Engineer: The target is a DUF1828 domain-containing protein from Catenibacterium: MLNYQKLLMPYKNFKGEHMIVYAFVHNRSYKLSDQASTITNLIDTYQLDADKKEKISAICYMHDARIRQNEIVMNIDDDELYIKLNEFGKMLVEIENIFTQESAYSQ

The starting binder is a nanobody: QLQLVESGGGLVQAGGSMRLSCAASRNVDFSMDGWHRQAPGKQRELVAKILDGTLNYADSVKGRFTISRDNTKNTVYLQMNSLKVEDTAVYYCAAVDRATLTLYWGQGTQVTVSS

Predicted starting complex, target first:
């Protein structure tokens, strides 16, 4: 990647830290990435079973995002960066909620 | 188990219109509804989706296709106008259950656009 911006999101992760999203310029578009931090941080505390993998996949599908080697990415056109950046951050919160909220009830 | 059933497909002339329906077998609060299509020899691609009231369309169908939802009928629609031969595909609906985060797919309905 030739150019990128490190963005502090108005959302906090389950550890209470501001979420960080990386925006990479790729020709006339952007790639948003969490640099694998979301899933990596979660599996330090929670188990990642097949059910949770399917739920993560569904959330990513809803937001046109992809997972590769725990990295969550979204490709966007440059004229929607603001809207899509907010959507990406909310998506990461939704993914964390699979673990933090379901563990209280699912057993 | 929840089922999604597509209907409304068939043969239509280029320039024509067609409306697809996707009915859910029971009342479920979906966080996302979507339409995808797969032409012969190609990968399945997103056509349109509703995510918590926000609408998105593939560039190839913008201005021609409209996705909508009727909650009283548990049905999502795809209105397709100004149809082109390249719109020929099997169309699939998809939905994500808000409570369980389960992704459901319909069986597909064929749309054929003749010149």
């Amino acid at each position: 990647m030739l150019n990128y911006q490190k963005l502090l999101m108005p959302y906090k992760n389950f550890k209470g830290e501001h979420m960080i999203v990386y925006a990479f310029v790729h020709n006339r578009s952007y790639k948003l990435s969490d640099q694998a931090s979301t899933i990596t941080n979660l599996i330090d505390t929670y188990q990642l079973d097949a059910d949770k993998k399917e739920k993560i996949s569904a959330i990513c599908y809803m937001h046109d995002a992809r997972i590769r080697q725990n990295e969550i990415v979204m490709n966007i056109d440059d004229d929607e960066l603001y809207i899509k950046l907010n959507e990406f951050g909310k998506m990461l919160v939704e993914i964390e909620n699979i673990f933090t909220q379901e563990s209280a009830y699912s057993q | 188990q929840l089922q999604l059933v597509e209907s409304g497909g068939g043969l239509v002339q280029a320039g024509g219109s067609m409306r697809l329906s996707c009915a859910a077998s029971r009342n479920v609060d979906f966080s996302m509804d979507g339409w995808h299509r797969q032409a012969p020899g190609k990968q399945r691609e997103l056509v349109a989706k509703i995510l918590d009231g926000t609408l998105n369309y593939a560039d190839s169908v913008k201005g021609r296709f409209t996705i909508s939802r009727d909650n009283t009928k548990n049905t999502v629609y795809l209105q397709m106008n100004s149809l082109k031969v390249e719109d020929t595909a099997v169309y699939y609906c998809a939905a994500v259950d808000r409570a369980t985060l389960t992704l459901y797919w319909g069986q597909g309905t064929q749309v054929t656009v003749s010149s």

Analyst: All structures and effects on binding described here are computed predictions, not laboratory measurements.

Engineer: Numbering sequentially along each chain, does predicted binding go down after the K49Q mutation in the binder's CDR2 loop?

Analyst: Yes, it goes down. Glutamine keeps a polar side chain but gives up lysine's positive charge. Neither design is placed reliably on the target, so contacts cannot explain the drop. The starting design remains the running best.

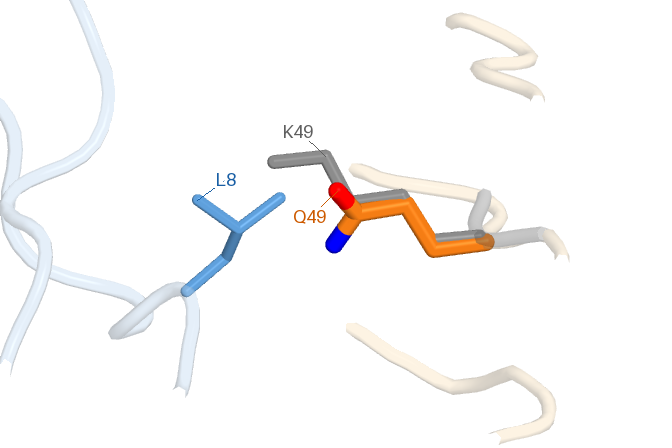
K49Q near target L8, with the old binder laid onto the new pose; close-ups show the old side chain in gray, the new one in orange and target residues in blue. These views use one predicted model apiece and draw its polar contacts as dashes; some don't hold up in repeat predictions, and the text doesn't count them.

Engineer: Is the M32F variant, in CDR1, predicted to bind more strongly or more weakly?

Analyst: Far more strongly. Where the methionine design has no dependable pose, this one settles with F32 against target Y61 and M62. A rigid aromatic ring probably suits that nonpolar patch better than a flexible chain does. M32F is carried forward.

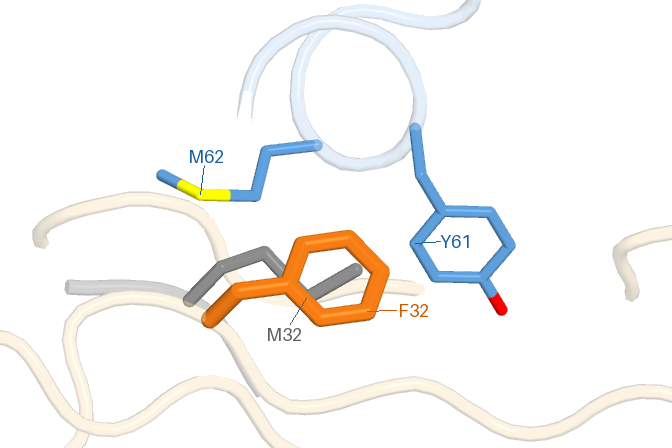
M32F with target Y61 and M62.

Engineer: Does the D97P variant, in CDR3, retain less predicted affinity than the running best?

Analyst: No, it holds more. Neither aspartate nor proline makes lasting contact with the target, and binder F32 even loses its packing against target Y61, so the contacts do not explain the gain. Proline may restrict the loop to a useful shape. D97P joins the running best.

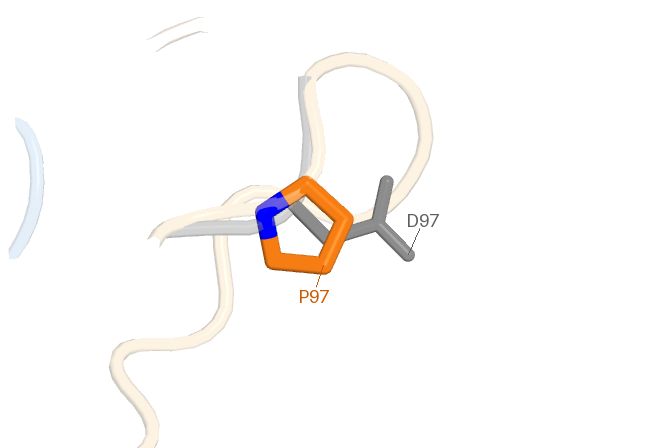
D97P, with no target residue close enough to be drawn.

Engineer: After the L101F mutation in CDR3, does modelled binding go down?

Analyst: Yes, it drops. Leucine lies against target K55 and I59, and phenylalanine meets the same residues. The ring adds bulk without gaining a partner and may fit this helical surface less well. L101 stays.

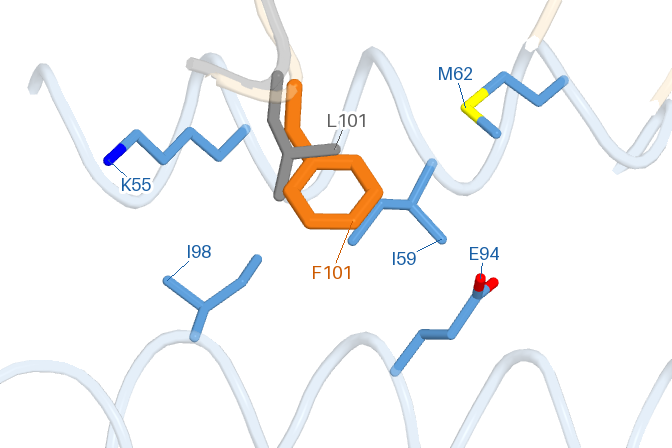
L101F with target K55, I59, M62, E94 and I98.

Engineer: Which word fits the predicted binding of L103D, also in CDR3: stronger or weaker?

Analyst: Weaker, by a wide margin. L103 rests against the ring of target Y61, and with aspartate the binder has no reliable placement. A short, charged side chain is probably a poor substitute for that hydrophobic contact, so leucine is kept.

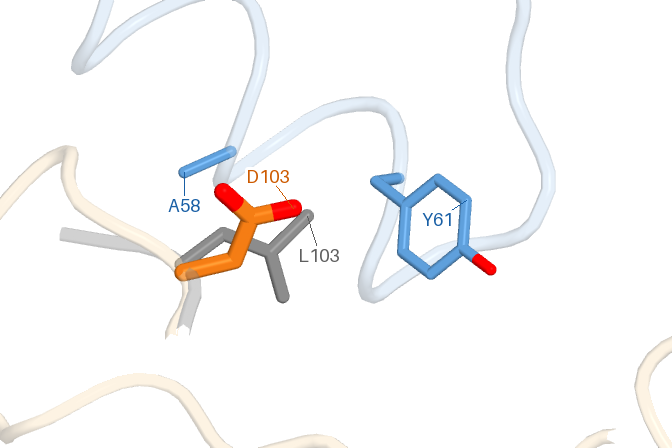
L103D laid onto the earlier design's pose, with target A58 and Y61.

Engineer: Does the L103R variant retain less predicted affinity than the running best?

Analyst: Yes, much less. Arginine is long and can stack on aromatic rings, yet here too leucine's contact with target Y61 gives way to an uncertain pose. With both charges faring badly, the position seems to prefer a nonpolar side chain.

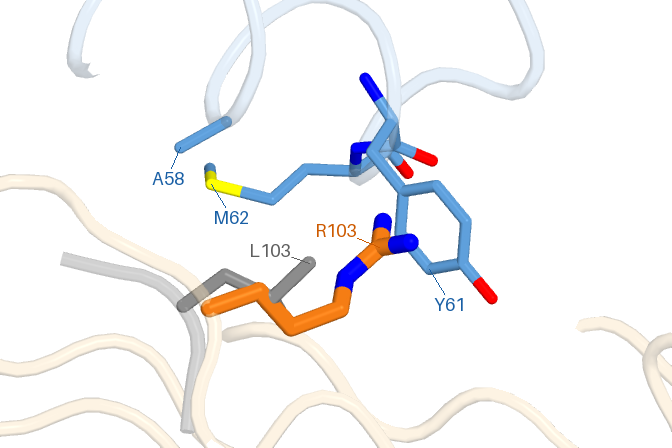
L103R laid onto the earlier design's pose, with target A58, Y61 and M62.

Engineer: Does the T102K mutation in CDR3 bring predicted binding down?

Analyst: No, it goes up instead. Threonine has no persistent contact with the target, whereas the longer lysine reaches target E54 and packs against it. A positive charge plausibly suits this acidic neighborhood, although the modelled contact is not a salt bridge. The running best now carries M32F/D97P/T102K.

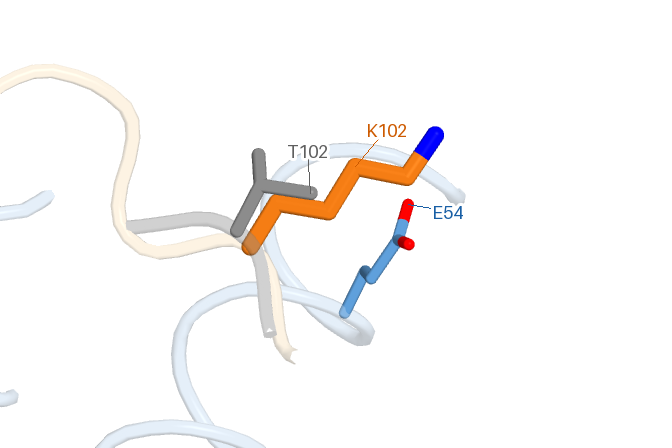
T102K with target E54.

Engineer: Back in CDR2, is the K49Y variant's expected binding stronger or weaker?

Analyst: Much weaker. In the running best, K49 donates a hydrogen bond to the backbone of target M62 and forms a salt bridge with target D64. With tyrosine, no trustworthy pose emerges. A neutral ring cannot supply the charge pairing, which probably contributes to the loss.

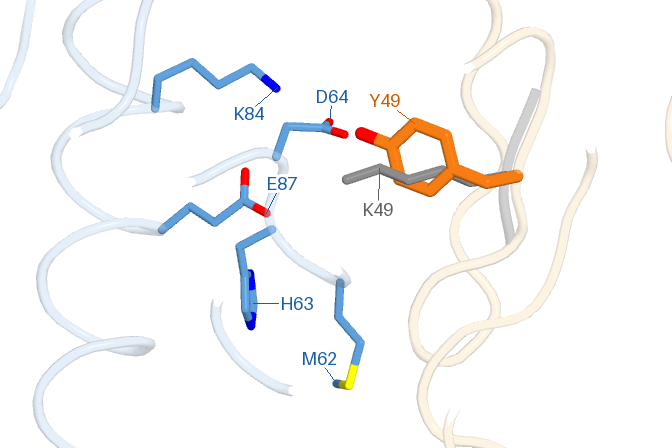
K49Y laid onto the earlier design's pose, with target M62, H63, D64, K84 and E87.

Engineer: Does the K49E variant retain less computed affinity than the running best?

Analyst: Yes, far less. Lysine's hydrogen bond and salt bridge are gone, and glutamate only grazes target M62. Its carboxylate cannot donate a hydrogen bond to a backbone carbonyl, and it is likely repelled by target D64. K49 stays.

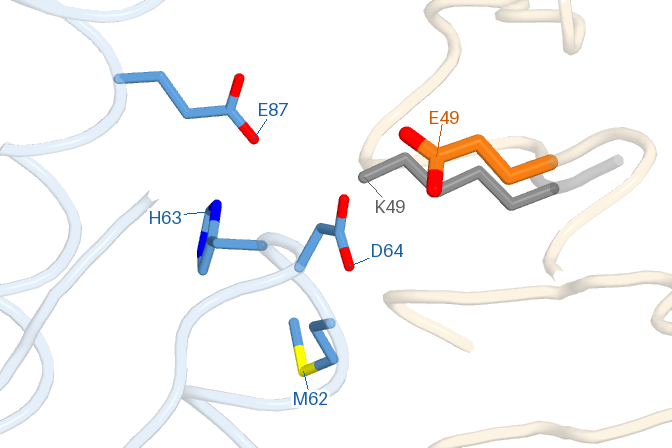
K49E with target M62, H63, D64 and E87.

Engineer: With T102K now in place, does predicted binding go down after the L101F mutation?

Analyst: Yes, sharply. Leucine still packs against target K55 and I59, but this time the phenylalanine variant cannot be placed with confidence. The ring is disfavored with either neighbor at binder position 102, which suggests that leucine's smaller, branched shape is the better match.

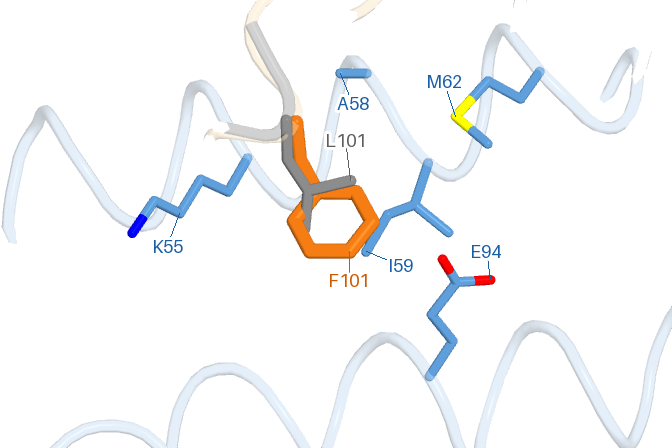
L101F with target K55, A58, I59, M62 and E94.

Engineer: Pick the word for the predicted binding of T100Y, in CDR3: stronger or weaker?

Analyst: Weaker. Threonine just brushes target K55, and tyrosine, despite its size, finds no consistent partner. Losing so light a contact may not be the whole explanation, but the extra aromatic surface appears to buy nothing. T100 is kept.

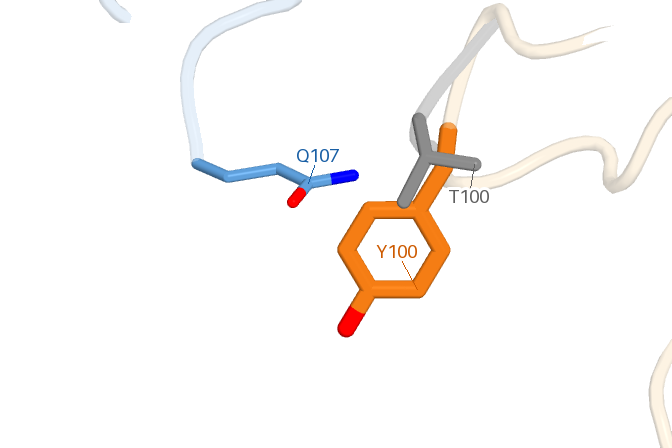
T100Y with target Q107.

Engineer: Is the K49H variant expected to retain less affinity than the running best?

Analyst: Yes, far less. The pose becomes uncertain once lysine's links to target M62 and D64 are removed. Histidine is shorter and mostly uncharged near neutral pH, so it probably lacks both the reach and the charge to stand in.

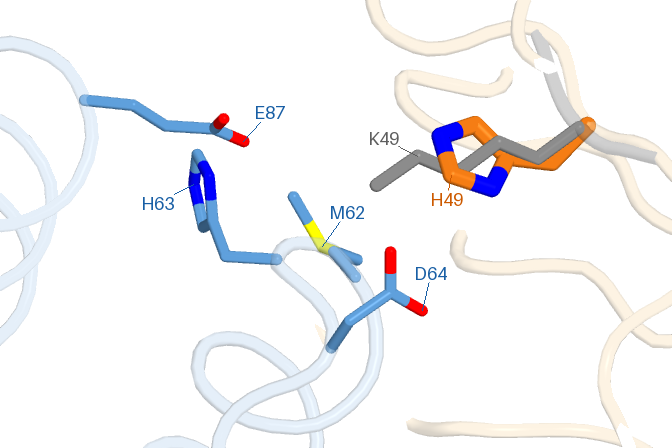
K49H laid onto the earlier design's pose, with target M62, H63, D64 and E87.

Engineer: After the S31P mutation in CDR1, does modelled binding fall?

Analyst: No, it stays about level. Serine and proline both make only glancing contact with target M62. The loop seems to tolerate a stiffer backbone here without gaining from it, and the running best keeps serine.

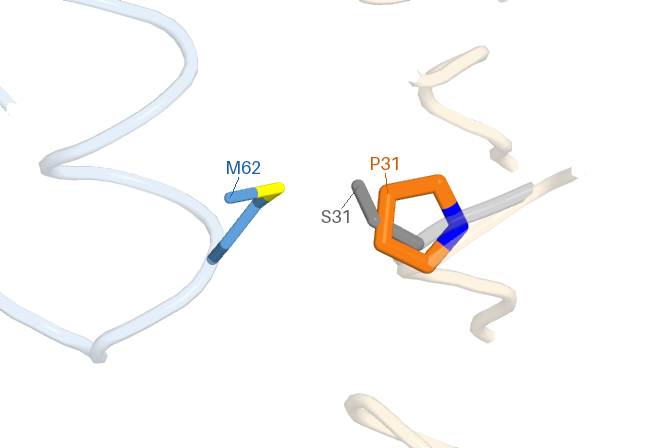
S31P with target M62.

Engineer: For V96T in CDR3, is predicted binding stronger or weaker?

Analyst: Far weaker. Valine and threonine both sit against target M62, so the contacts alone do not show why. The two are nearly the same shape, but threonine swaps a methyl group for a hydroxyl, which may be costly to bury beside methionine. V96 stays.

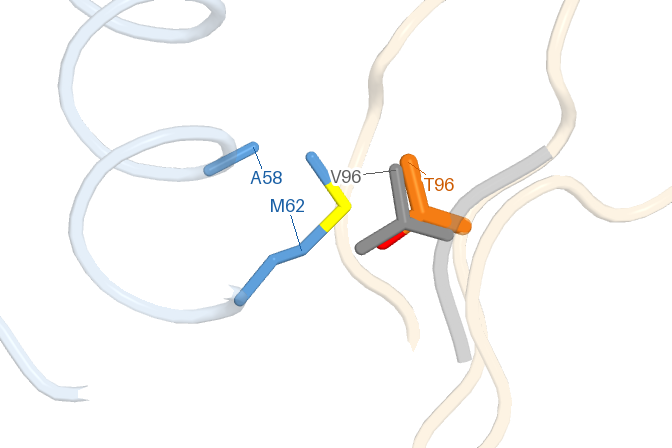
V96T with target A58 and M62.

Engineer: Does the K49I variant hold less predicted affinity than the running best?

Analyst: Yes, it holds less. The binder adopts a different pose, with isoleucine against target Y82 in place of lysine's bonds to target M62 and D64. A hydrocarbon side chain can form neither bond, and the shift suggests that K49 helps set the binder's orientation.

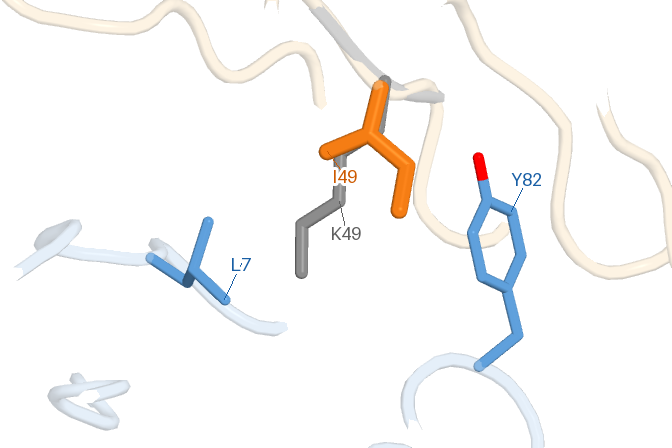
K49I with target L7 and Y82, the old binder laid onto the new pose.

Engineer: Does computed binding go down after the L101W mutation?

Analyst: Yes, a long way. Tryptophan keeps leucine's contacts with target K55 and I59 and also reaches target E94. As with phenylalanine, the ring may be too bulky for the site, so touching more of the target need not mean fitting it better. Leucine remains.

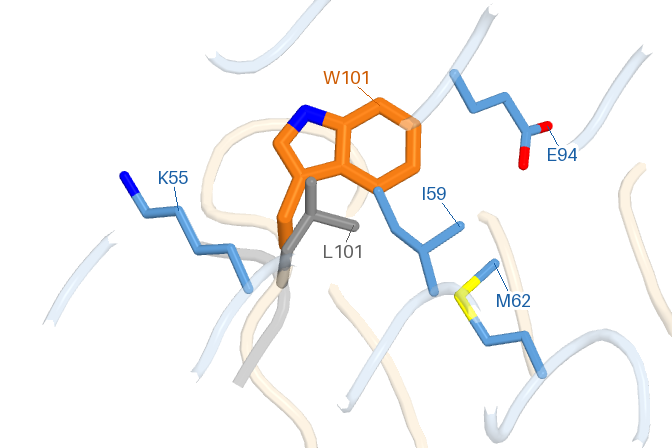
L101W with target K55, I59, M62 and E94.

Engineer: Stronger or weaker: what is the prediction for the V96H variant's binding?

Analyst: Much weaker. Valine's packing against target M62 is replaced by a pose too uncertain to interpret. Histidine is both larger and more polar. Taken with threonine, it suggests that this position needs a compact, fully nonpolar side chain.

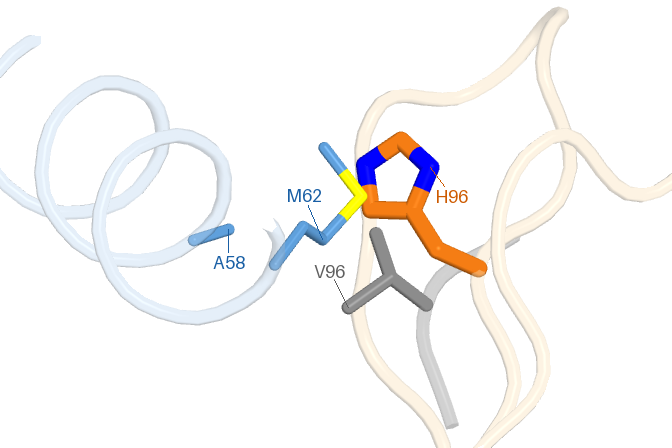
V96H with target A58 and M62.

Engineer: Does the L103F variant retain less modelled affinity than the running best?

Analyst: Yes, far less. Phenylalanine keeps the contact with target Y61 and adds target A58, but the binder's framework residue W105 loses its own packing against Y61. The larger ring may crowd out that neighbor. Being nonpolar is apparently not enough here, and L103 stays.

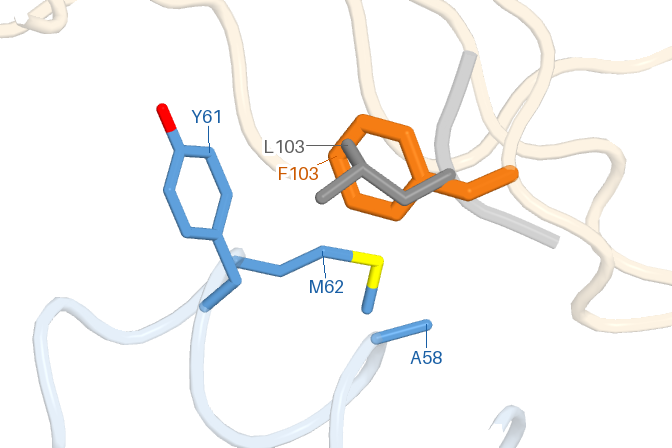
L103F with target A58, Y61 and M62.

Engineer: After the S31R mutation in CDR1, does predicted binding go down?

Analyst: No, it rises. Serine only skims target M62, while arginine packs against it and forms a salt bridge with target E94. The gain plausibly comes from a long stem that covers the methionine and a charged tip that reaches the glutamate, neither of which proline offers. S31R is carried forward.

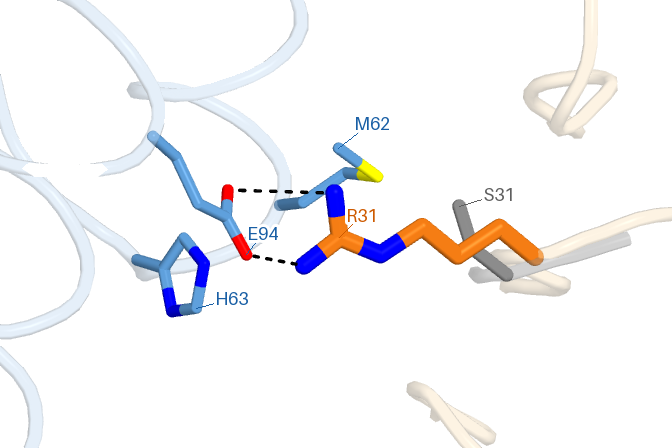
S31R with target M62, H63 and E94.

Engineer: Which variant ranks best overall?

Analyst: M32F/D97P/T102K/S31R, which is predicted to bind far better than the starting design and has a confidently modelled interface. Its sequence is: QLQLVESGGGLVQAGGSMRLSCAASRNVDFRFDGWHRQAPGKQRELVAKILDGTLNYADSVKGRFTISRDNTKNTVYLQMNSLKVEDTAVYYCAAVPRATLKLYWGQGTQVTVSS

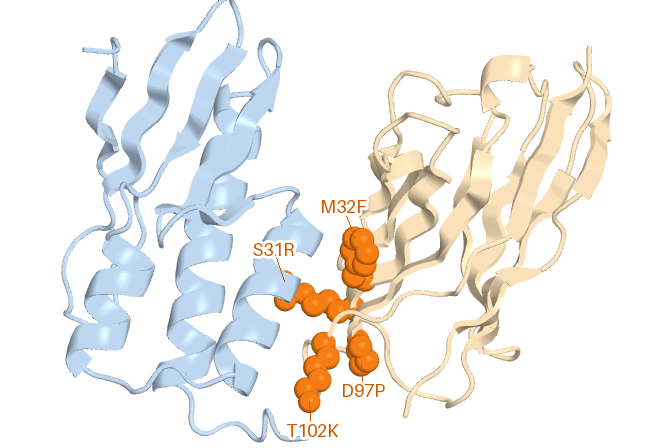
The whole final complex, with the target in pale blue, the binder in pale orange and the side chains that differ from the start as orange spheres.

Engineer: What does this target want from a binder?

Analyst: The predictions favor close, largely nonpolar packing around target Y61 and M62. An aromatic ring at binder position 32 brings the largest gain and meets both residues in the final complex. Binder V96 and L51 also lie against M62, with L51 extending to target H63. Binder L103, W105 and H36 gather around Y61, and H36 also hydrogen bonds to it. Nearby, binder L101 covers target K55, I59 and Y105. No variant alters binder H36, L51 or W105, so their importance is inferred from contacts alone.

Around that patch, the predictions favor long, positively charged side chains facing the target's acidic residues. Binder K49 pairs with target D64 and bonds to the M62 backbone, and binder R31 pairs with target E94. Binder K102, which lies against target E54 when first introduced, forms a salt bridge with target D51 in the final complex. Proline is favored at binder position 97, perhaps for its effect on loop shape.

On the binder, the predictions argue against neutral or acidic replacements for K49, polar side chains at 96, charge at 103, and aromatic rings at 100, 101 or 103. Where valine or leucine already fits in CDR3, they favor keeping both its size and its nonpolar character.